Scientist: The target is a DUF3052 domain-containing protein from the Terrabacteria group, possibly just one domain of it, and the binder is a nanobody.

Target sequence: MSDPPAAAGKLQLQSGQTVALLNCPRALERTLLNDVDGLRRMDRDPASADAVIAFVIRSDELSTVARPAIDAGRRDALAWLAYPKGGRLGTDLNRDSLRAALEADGVQPVRQVALDDVWSALRLRPR

Starting nanobody: QVQLQESGGGLVQAGGSLRLSCAASGSTSSLYSMGWYRQAPGKQRELVAHSFSGGFTVYADSVKGRFTISRDNAKNTVYLQMNSLKPEDTAVYYCNAAERGEPIAGGKYWGQGTQVTVSS

Folding the sequences together gives this model.
């Protein structure tokens, strides 16, 4: 049995991919970029990125910083929505309220992974 | 420590254009996003557009193709070019700014608003 995979492996990030990391905390950003050689940032054009991961803390951010990740989920790209675990960072988000909001916007969470002690991520696919 | 000042609102005929400006001052080095919300009387405040560090932008569906957000980082100023204005664009427009790693929508810093009125 191996150790749990690093956060980048849980997000299915691979060497040479383009990635948009939207509102990603600095420490986790550094970890993700160190875990996978040759990731290229595409934050300026998330629609063209191989992977889009948006970090949201409050439900009203689903219409702003989360938008490119939700759009990526609709087109079945590698899309993740990360949110704080257990009410941390003052979040009003949880898996149930996120599922309802995401499904209203044409995507569904199909997998959840823990990135660290603070953040979980939901893999988004078309509804 | 961050203050936002909007300008550029006014009265314009339908089909016309306006350009809004929002200048940020104070401790601006930590800002991640700057953008615009609007509120018409009796309605909830709604997103218009946001510009994020790294350059991507988000627009409300109702303004796509008509409004353009841009950002001058040297002046800590964001602009909203509003073309093909419609009466339903009439609202108070609020500048909003947020820091990286903290809540963005409904964020920490808001301007006082500038009125845009579009007559038919």
């Amino acid at each position: 049995m191996s150790d749990p995979p690093a956060a980048a492996g849980k997000l299915q990030l691979q060497s040479g991919q383009t990635v948009a990391l939207l509102n990603c905390p600095r420490a986790l950003e550094r970890t993700l970029l160190n875990d996978v050689d040759g990731l290229r940032r595409m934050d300026r054009d998330p629609a063209s990125a191989d992977a889009v991961i948006a970090f949201v803390i409050r439900s009203d951010e689903l219409s702003t910083v989360a938008r490119p990740a939700i759009d990526a989920g609709r087109r079945d790209a590698l899309a993740w929505l990360a949110y704080p675990k257990g009410g941390r960072l003052g979040t009003d988000l949880n898996r149930d309220s996120l599922r309802a909001a995401l499904e209203a916007d044409g995507v569904q969470p199909v997998r959840q992974v823990a990135l660290d002690d603070v953040w979980s991520a939901l893999r988004l696919r078309p509804r | 420590q961050v203050q936002l000042q909007e300008s550029g609102g006014g009265l314009v005929q339908a089909g016309g254009s306006l350009r809004l400006s929002c200048a940020a001052s104070g401790s601006t080095s930590s800002l991640y996003s700057m953008g615009w919300y609007r509120q018409a009387p009796g309605k909830q405040r709604e997103l218009v557009a946001h510009s994020f560090s790294g350059g991507f932008t988000v627009y409300a569906d109702s303004v796509k193709g008509r409004f353009t957000i841009s950002r001058d980082n040297a002046k800590n100023t964001v602009y909203l070019q509003m073309n093909s204005l419609k009466p339903e664009d009439t609202a108070v427009y609020y500048c909003n700014a947020a820091e990286r790693g903290e809540p963005i929508a409904g964020g920490k810093y808001w301007g006082q608003g500038t009125q845009v009125t579009v007559s038919s």

Where does the nanobody sit?

Colleague: Numbering each chain sequentially, it covers the target's Leu21 to Arg26, Asp43 to Pro46, and Ile57 to Pro68, a mix of strand, loop and helix. All structures and outcomes here are computed, and none has been checked by experiment.

Scientist: What happens on changing the nanobody's arginine 100 to lysine, in CDR3?

Colleague: Arg100 hydrogen-bonds to the target's Cys24 backbone and lies against Arg26, a like charge. The edit is predicted to weaken binding, and no reliable pose emerges. Lysine keeps the charge, so it may retain the repulsion while losing arginine's flat contact surface.

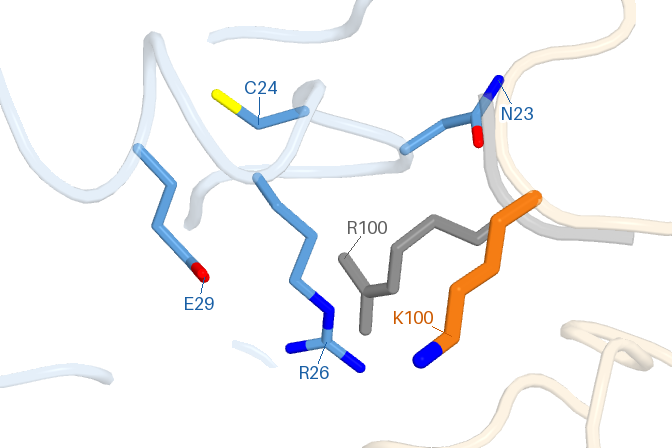
Arginine 100 to lysine, overlaid on the earlier pose near Cys24 and Arg26, with the old side chain gray, the new one orange and target residues blue. The close-ups each come from a single predicted structure, whose polar contacts are dashed; the description keeps to bonds found in a majority of the models.

Scientist: How about serine 30 to glycine, phenylalanine 56 to tyrosine and glycine 106 to alanine together?

Colleague: Ser30 in CDR1 has no lasting contact, Phe56 in CDR2 rests on the target's Leu22, Pro46, Val65 and Pro68, and Gly106 in CDR3 grazes its Asp60. The modelled interaction gets much stronger, making this the best design so far. Tyr56 keeps both prolines, while Gly30 brushes the target's Arg26 and Ala106 its Arg58. The binder's Glu102 gains a backbone hydrogen bond to the target's Asn23, and Arg100 loses its bond to Cys24. No single edit can take the credit.

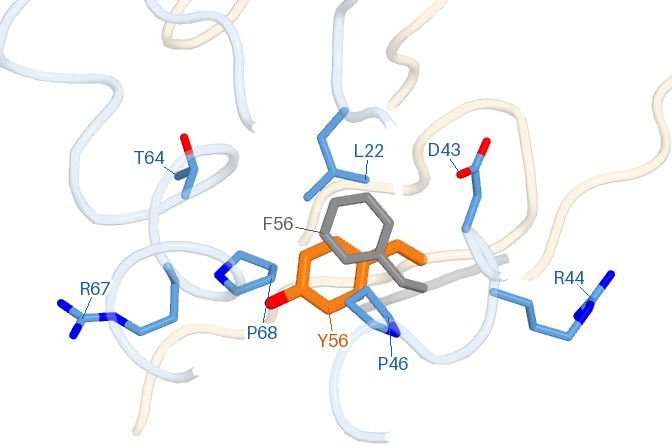
Phenylalanine 56 to tyrosine, with the target's Leu22, Pro46 and Pro68.

Scientist: On that background, what about alanine 98 to valine?

Colleague: Ala98, at the base of CDR3, makes no consistent target contact. Valine is strongly disfavored by the calculation, and the pose becomes uncertain. Contacts don't explain this, though a branched side chain might disturb the loop.

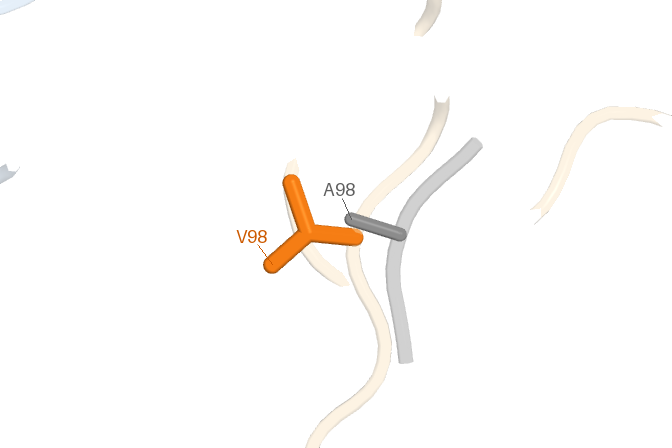
Alanine 98 to valine, with no target residue near enough to draw.

Scientist: And tyrosine 56 to aspartate?

Colleague: Tyr56 lies against the target's Pro46 and Pro68. This edit is expected to reduce affinity sharply, leaving no dependable pose. Aromatic rings pack well on prolines, and a short, charged side chain probably cannot cover that nonpolar patch.

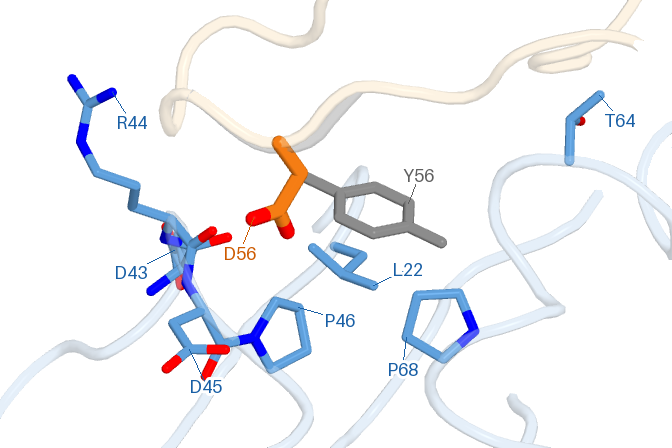
Tyrosine 56 to aspartate, overlaid on the earlier pose near the target's Leu22, Pro46 and Pro68.

Scientist: What does glycine 107 to proline do?

Colleague: Gly107 in CDR3 has no regular contact with the target. The predicted effect is strongly positive, and this becomes the best design so far. Pro107 makes no steady contact either, but Tyr56 now packs against the target's Leu22 and Ala106 against its Arg58, while Ile104 eases off its Glu61. Proline restricts the backbone, so it may hold the loop in a useful shape.

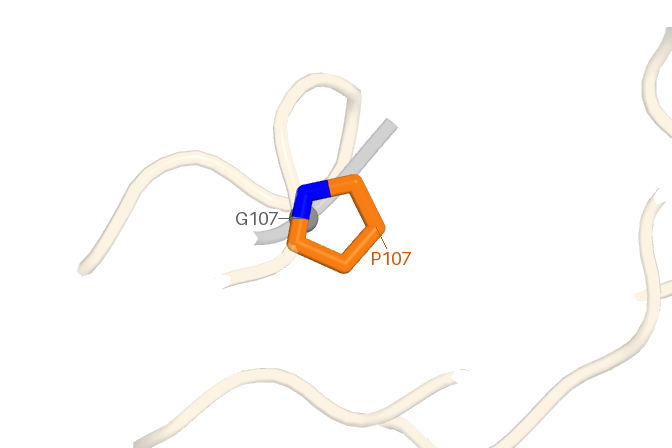
Glycine 107 to proline, with no target residue within drawing range.

Scientist: With the proline in place, what about arginine 100 to tyrosine?

Colleague: Arg100 now lies along the target's Cys24, Pro25 and Arg26. It forms a salt bridge with Glu29 but sits near the positive Arg26 and Arg41. Tyrosine is predicted to strengthen binding, so it joins the best design so far. It packs only against Arg26. A neutral ring can stack on arginine without repulsion, which plausibly outweighs the lost salt bridge.

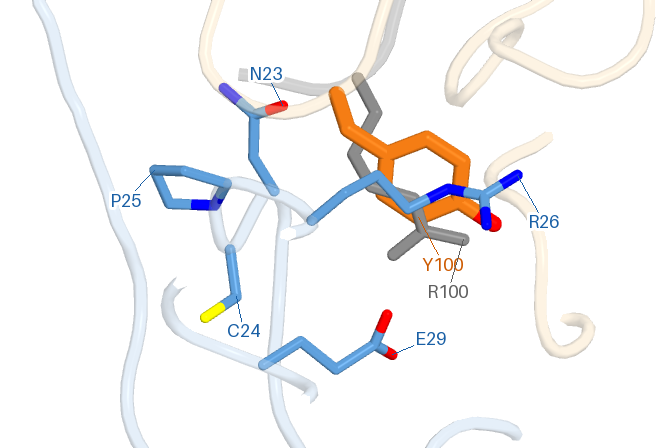
Arginine 100 to tyrosine, beside the target's Cys24, Pro25, Arg26 and Glu29.

Scientist: How does isoleucine 104 to glutamate fare?

Colleague: In the current model, Ile104 of CDR3 nestles against the target's Asn23, Glu61 and Val65, and its backbone hydrogen-bonds to Glu61. The modelled interaction gets much weaker, with no trustworthy pose. Glutamate likely sacrifices nonpolar packing and puts negative charge beside Glu61.

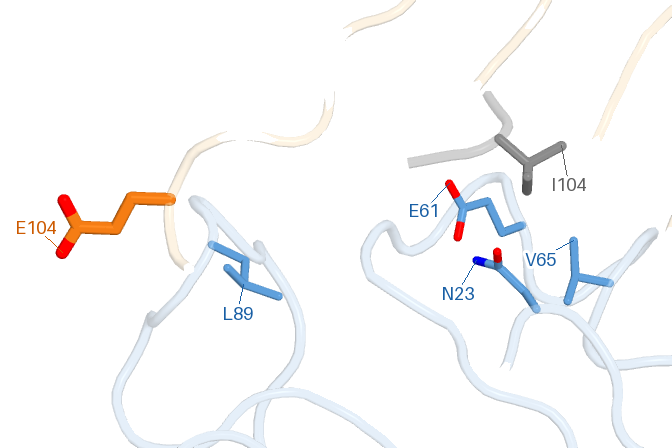
Isoleucine 104 to glutamate, overlaid on the earlier pose among the target's Asn23, Glu61, Val65 and Leu89.

Scientist: What about tyrosine 100 to tryptophan?

Colleague: Tyr100 leans on the target's Arg26. The calculation heavily disfavors tryptophan and cannot place the nanobody with confidence. Being aromatic seems insufficient here, perhaps because the double ring is too bulky.

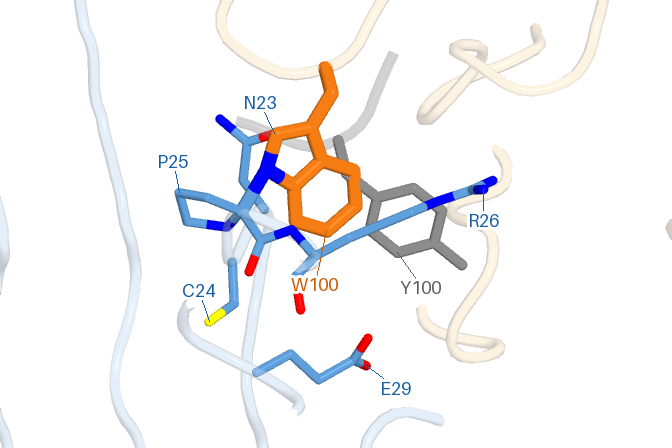
Tyrosine 100 to tryptophan, near the target's Pro25, Arg26 and Glu29.

Scientist: And serine 53 to histidine, in CDR2?

Colleague: Ser53 only skims the target's Asp43. Predicted binding is essentially unchanged, so serine stays. Histidine finds no lasting contact, suggesting that this side chain contributes little.

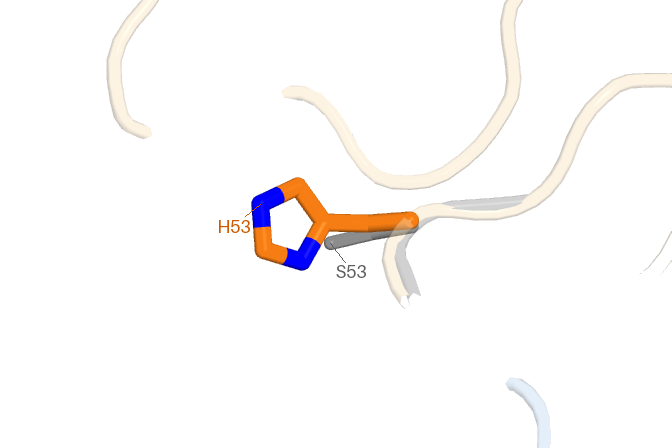
Serine 53 to histidine, with no target residue close enough to show.

Scientist: Suppose we combine tyrosine 56 to glutamine, valine 58 to leucine and proline 103 to glutamine?

Colleague: Tyr56 covers the target's Leu22, Pro46 and Pro68, Val58 meets its Thr64, and Pro103 rests on its Ile57 and Arg58. The predicted effect is strongly negative, and no convincing pose remains. Losing the ring at 56 would fit the aspartate result, but any of these edits could be responsible.

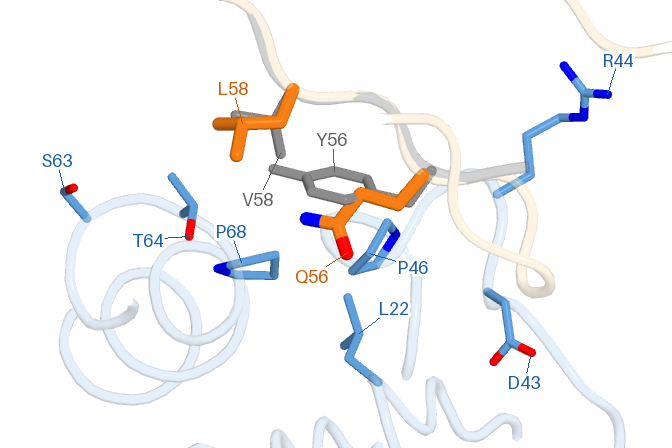
Tyrosine 56 to glutamine and valine 58 to leucine, overlaid on the earlier pose near the target's Pro46, Thr64 and Pro68.

Scientist: What happens with tyrosine 32 to leucine, in CDR1?

Colleague: Tyr32 packs against the target's Leu22 and Asn23 and hydrogen-bonds to the Asn23 backbone. Leucine is expected to reduce affinity greatly, and the pose is unresolved. It has neither the hydroxyl for that bond nor the flat ring, and both may matter.

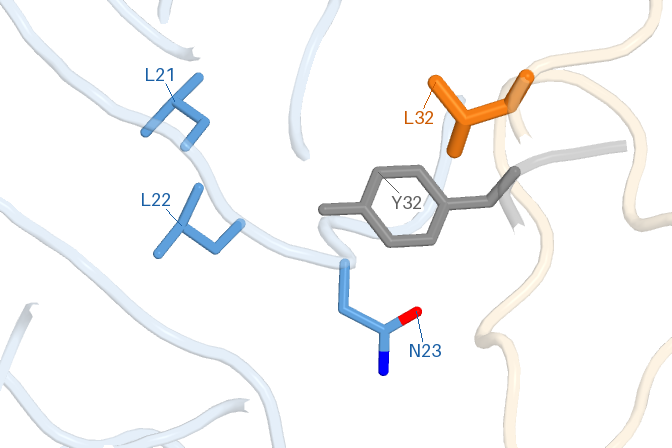
Tyrosine 32 to leucine, next to the target's Leu21, Leu22 and Asn23.

Scientist: What about tyrosine 32 to lysine, isoleucine 104 to valine and alanine 105 to phenylalanine together?

Colleague: Tyr32 and Ile104 have the contacts just described, while Ala105 touches the target's Asp60 and Glu61, with a backbone hydrogen bond to Glu61. This variant is predicted to weaken binding substantially. Lys32 hydrogen-bonds to the target's Asn23, Val104 keeps Glu61 and Val65, and Phe105 spreads onto Thr64 and Val65. The binder's Phe52 and Tyr56 gain contacts too. However, backbone hydrogen bonds disappear from its Gly54 to the target's Arg44, and from Gly101 and Glu102 to Asn23. Those losses may outweigh the gains, though no one edit can be blamed.

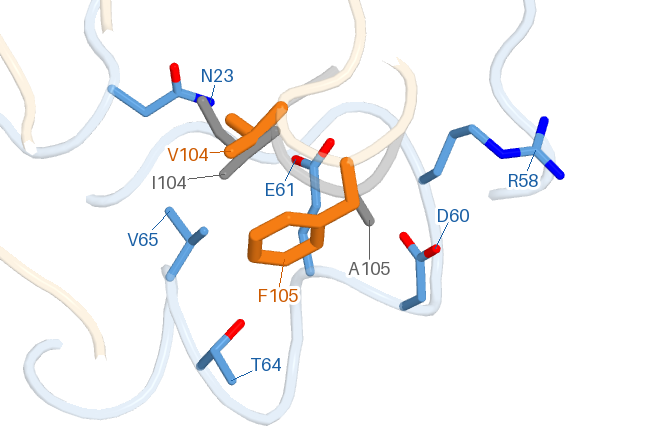
Alanine 105 to phenylalanine and isoleucine 104 to valine, with the target's Asn23, Asp60, Glu61, Thr64 and Val65.

Scientist: And alanine 105 to glutamate alone?

Colleague: Ala105 sits against the target's acidic Asp60 and Glu61. The modelled interaction weakens considerably. Glu105 keeps those contacts and adds a hydrogen bond to the target's Thr64, but Tyr56 loses Leu22 and Ile104 loses Val65. Extra bulk and negative charge may shift the nanobody off its nonpolar contacts.

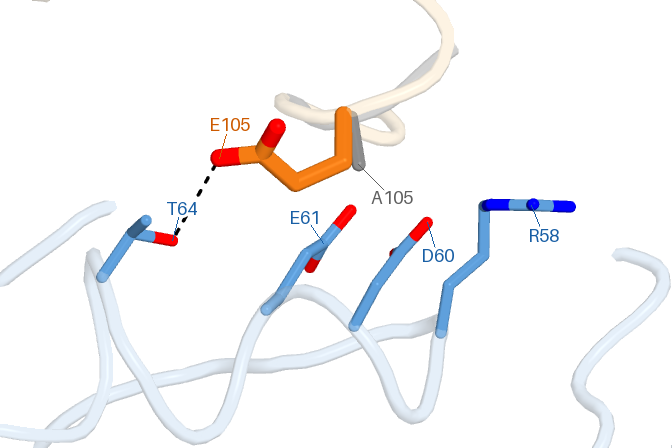
Alanine 105 to glutamate, beside the target's Arg58, Asp60, Glu61 and Thr64.

Scientist: How about glutamate 99 to tyrosine?

Colleague: Glu99 in CDR3 just brushes the target's Asn23. Tyrosine is expected to reduce affinity by a large margin. It makes no stable contact itself, Tyr32 loses the target's Leu22, and Gly54 and Gly101 lose their backbone bonds to Arg44 and Asn23. The effect looks indirect, possibly through loop shape.

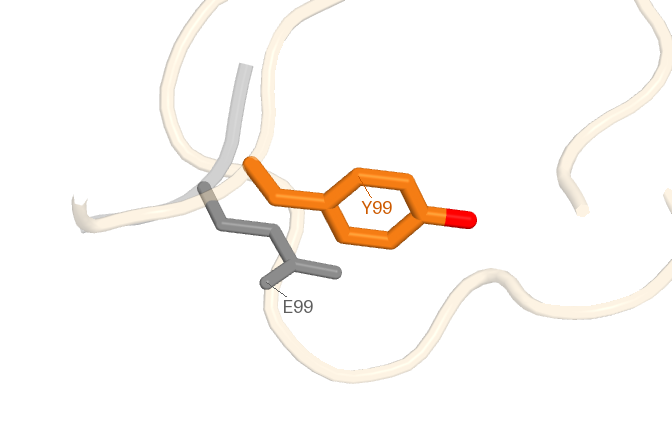
Glutamate 99 to tyrosine, with no target residue near enough to appear.

Scientist: What does phenylalanine 52 to tryptophan do?

Colleague: Phe52 in CDR2 presses on the target's Val65. The edit is strongly disfavored by the calculation and yields no credible pose. The larger ring probably does not fit.

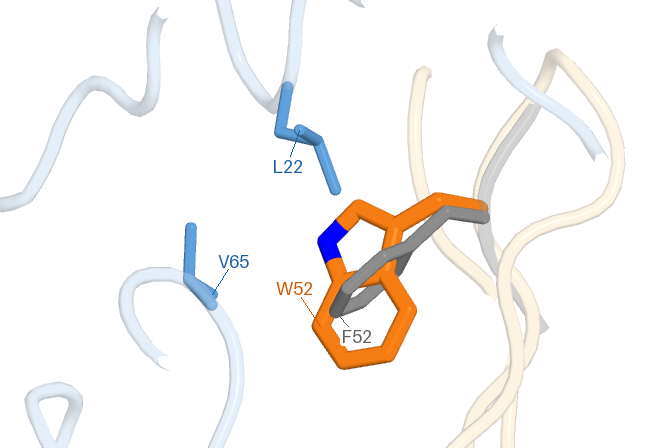
Phenylalanine 52 to tryptophan, overlaid on the earlier pose near the target's Leu22 and Val65.

Scientist: Which design comes out best overall?

Colleague: The one carrying Gly30, Tyr56, Tyr100, Ala106 and Pro107. Its interface is confidently modelled, and it is predicted to bind much more strongly than the starting nanobody.

Final sequence: QVQLQESGGGLVQAGGSLRLSCAASGSTSGLYSMGWYRQAPGKQRELVAHSFSGGYTVYADSVKGRFTISRDNAKNTVYLQMNSLKPEDTAVYYCNAAEYGEPIAAPKYWGQGTQVTVSS

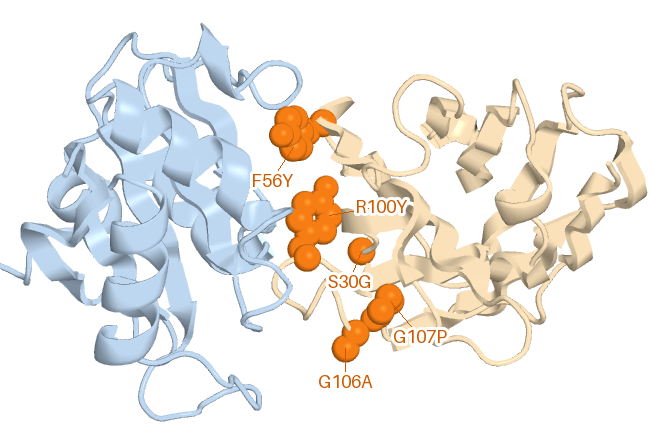
The whole final complex, with the target pale blue, the binder pale orange and side chains that differ from the start as orange spheres.

Scientist: So what does this target want from a binder?

Colleague: The predictions favor aromatic rings of moderate size: Tyr32 on the target's Leu22 and Asn23, Phe52 on its Val65, Tyr56 on its Leu22, Pro46 and Pro68, and Tyr100 on its Arg26. In CDR3 they favor nonpolar Ile104 and small Ala105 beside the target's Glu61, with Pro107 perhaps steadying the loop. The best model also keeps Pro103 on the target's Ile57 and Arg58, plus backbone hydrogen bonds to its Asn23, Arg44 and Glu61.

They disfavor acidic side chains at binder positions 56, 104 and 105, positive charge at 100, tryptophan at 52 or 100, and leucine at 32. Valine at 98 and tyrosine at 99 also fare badly, so even positions with little target contact need care.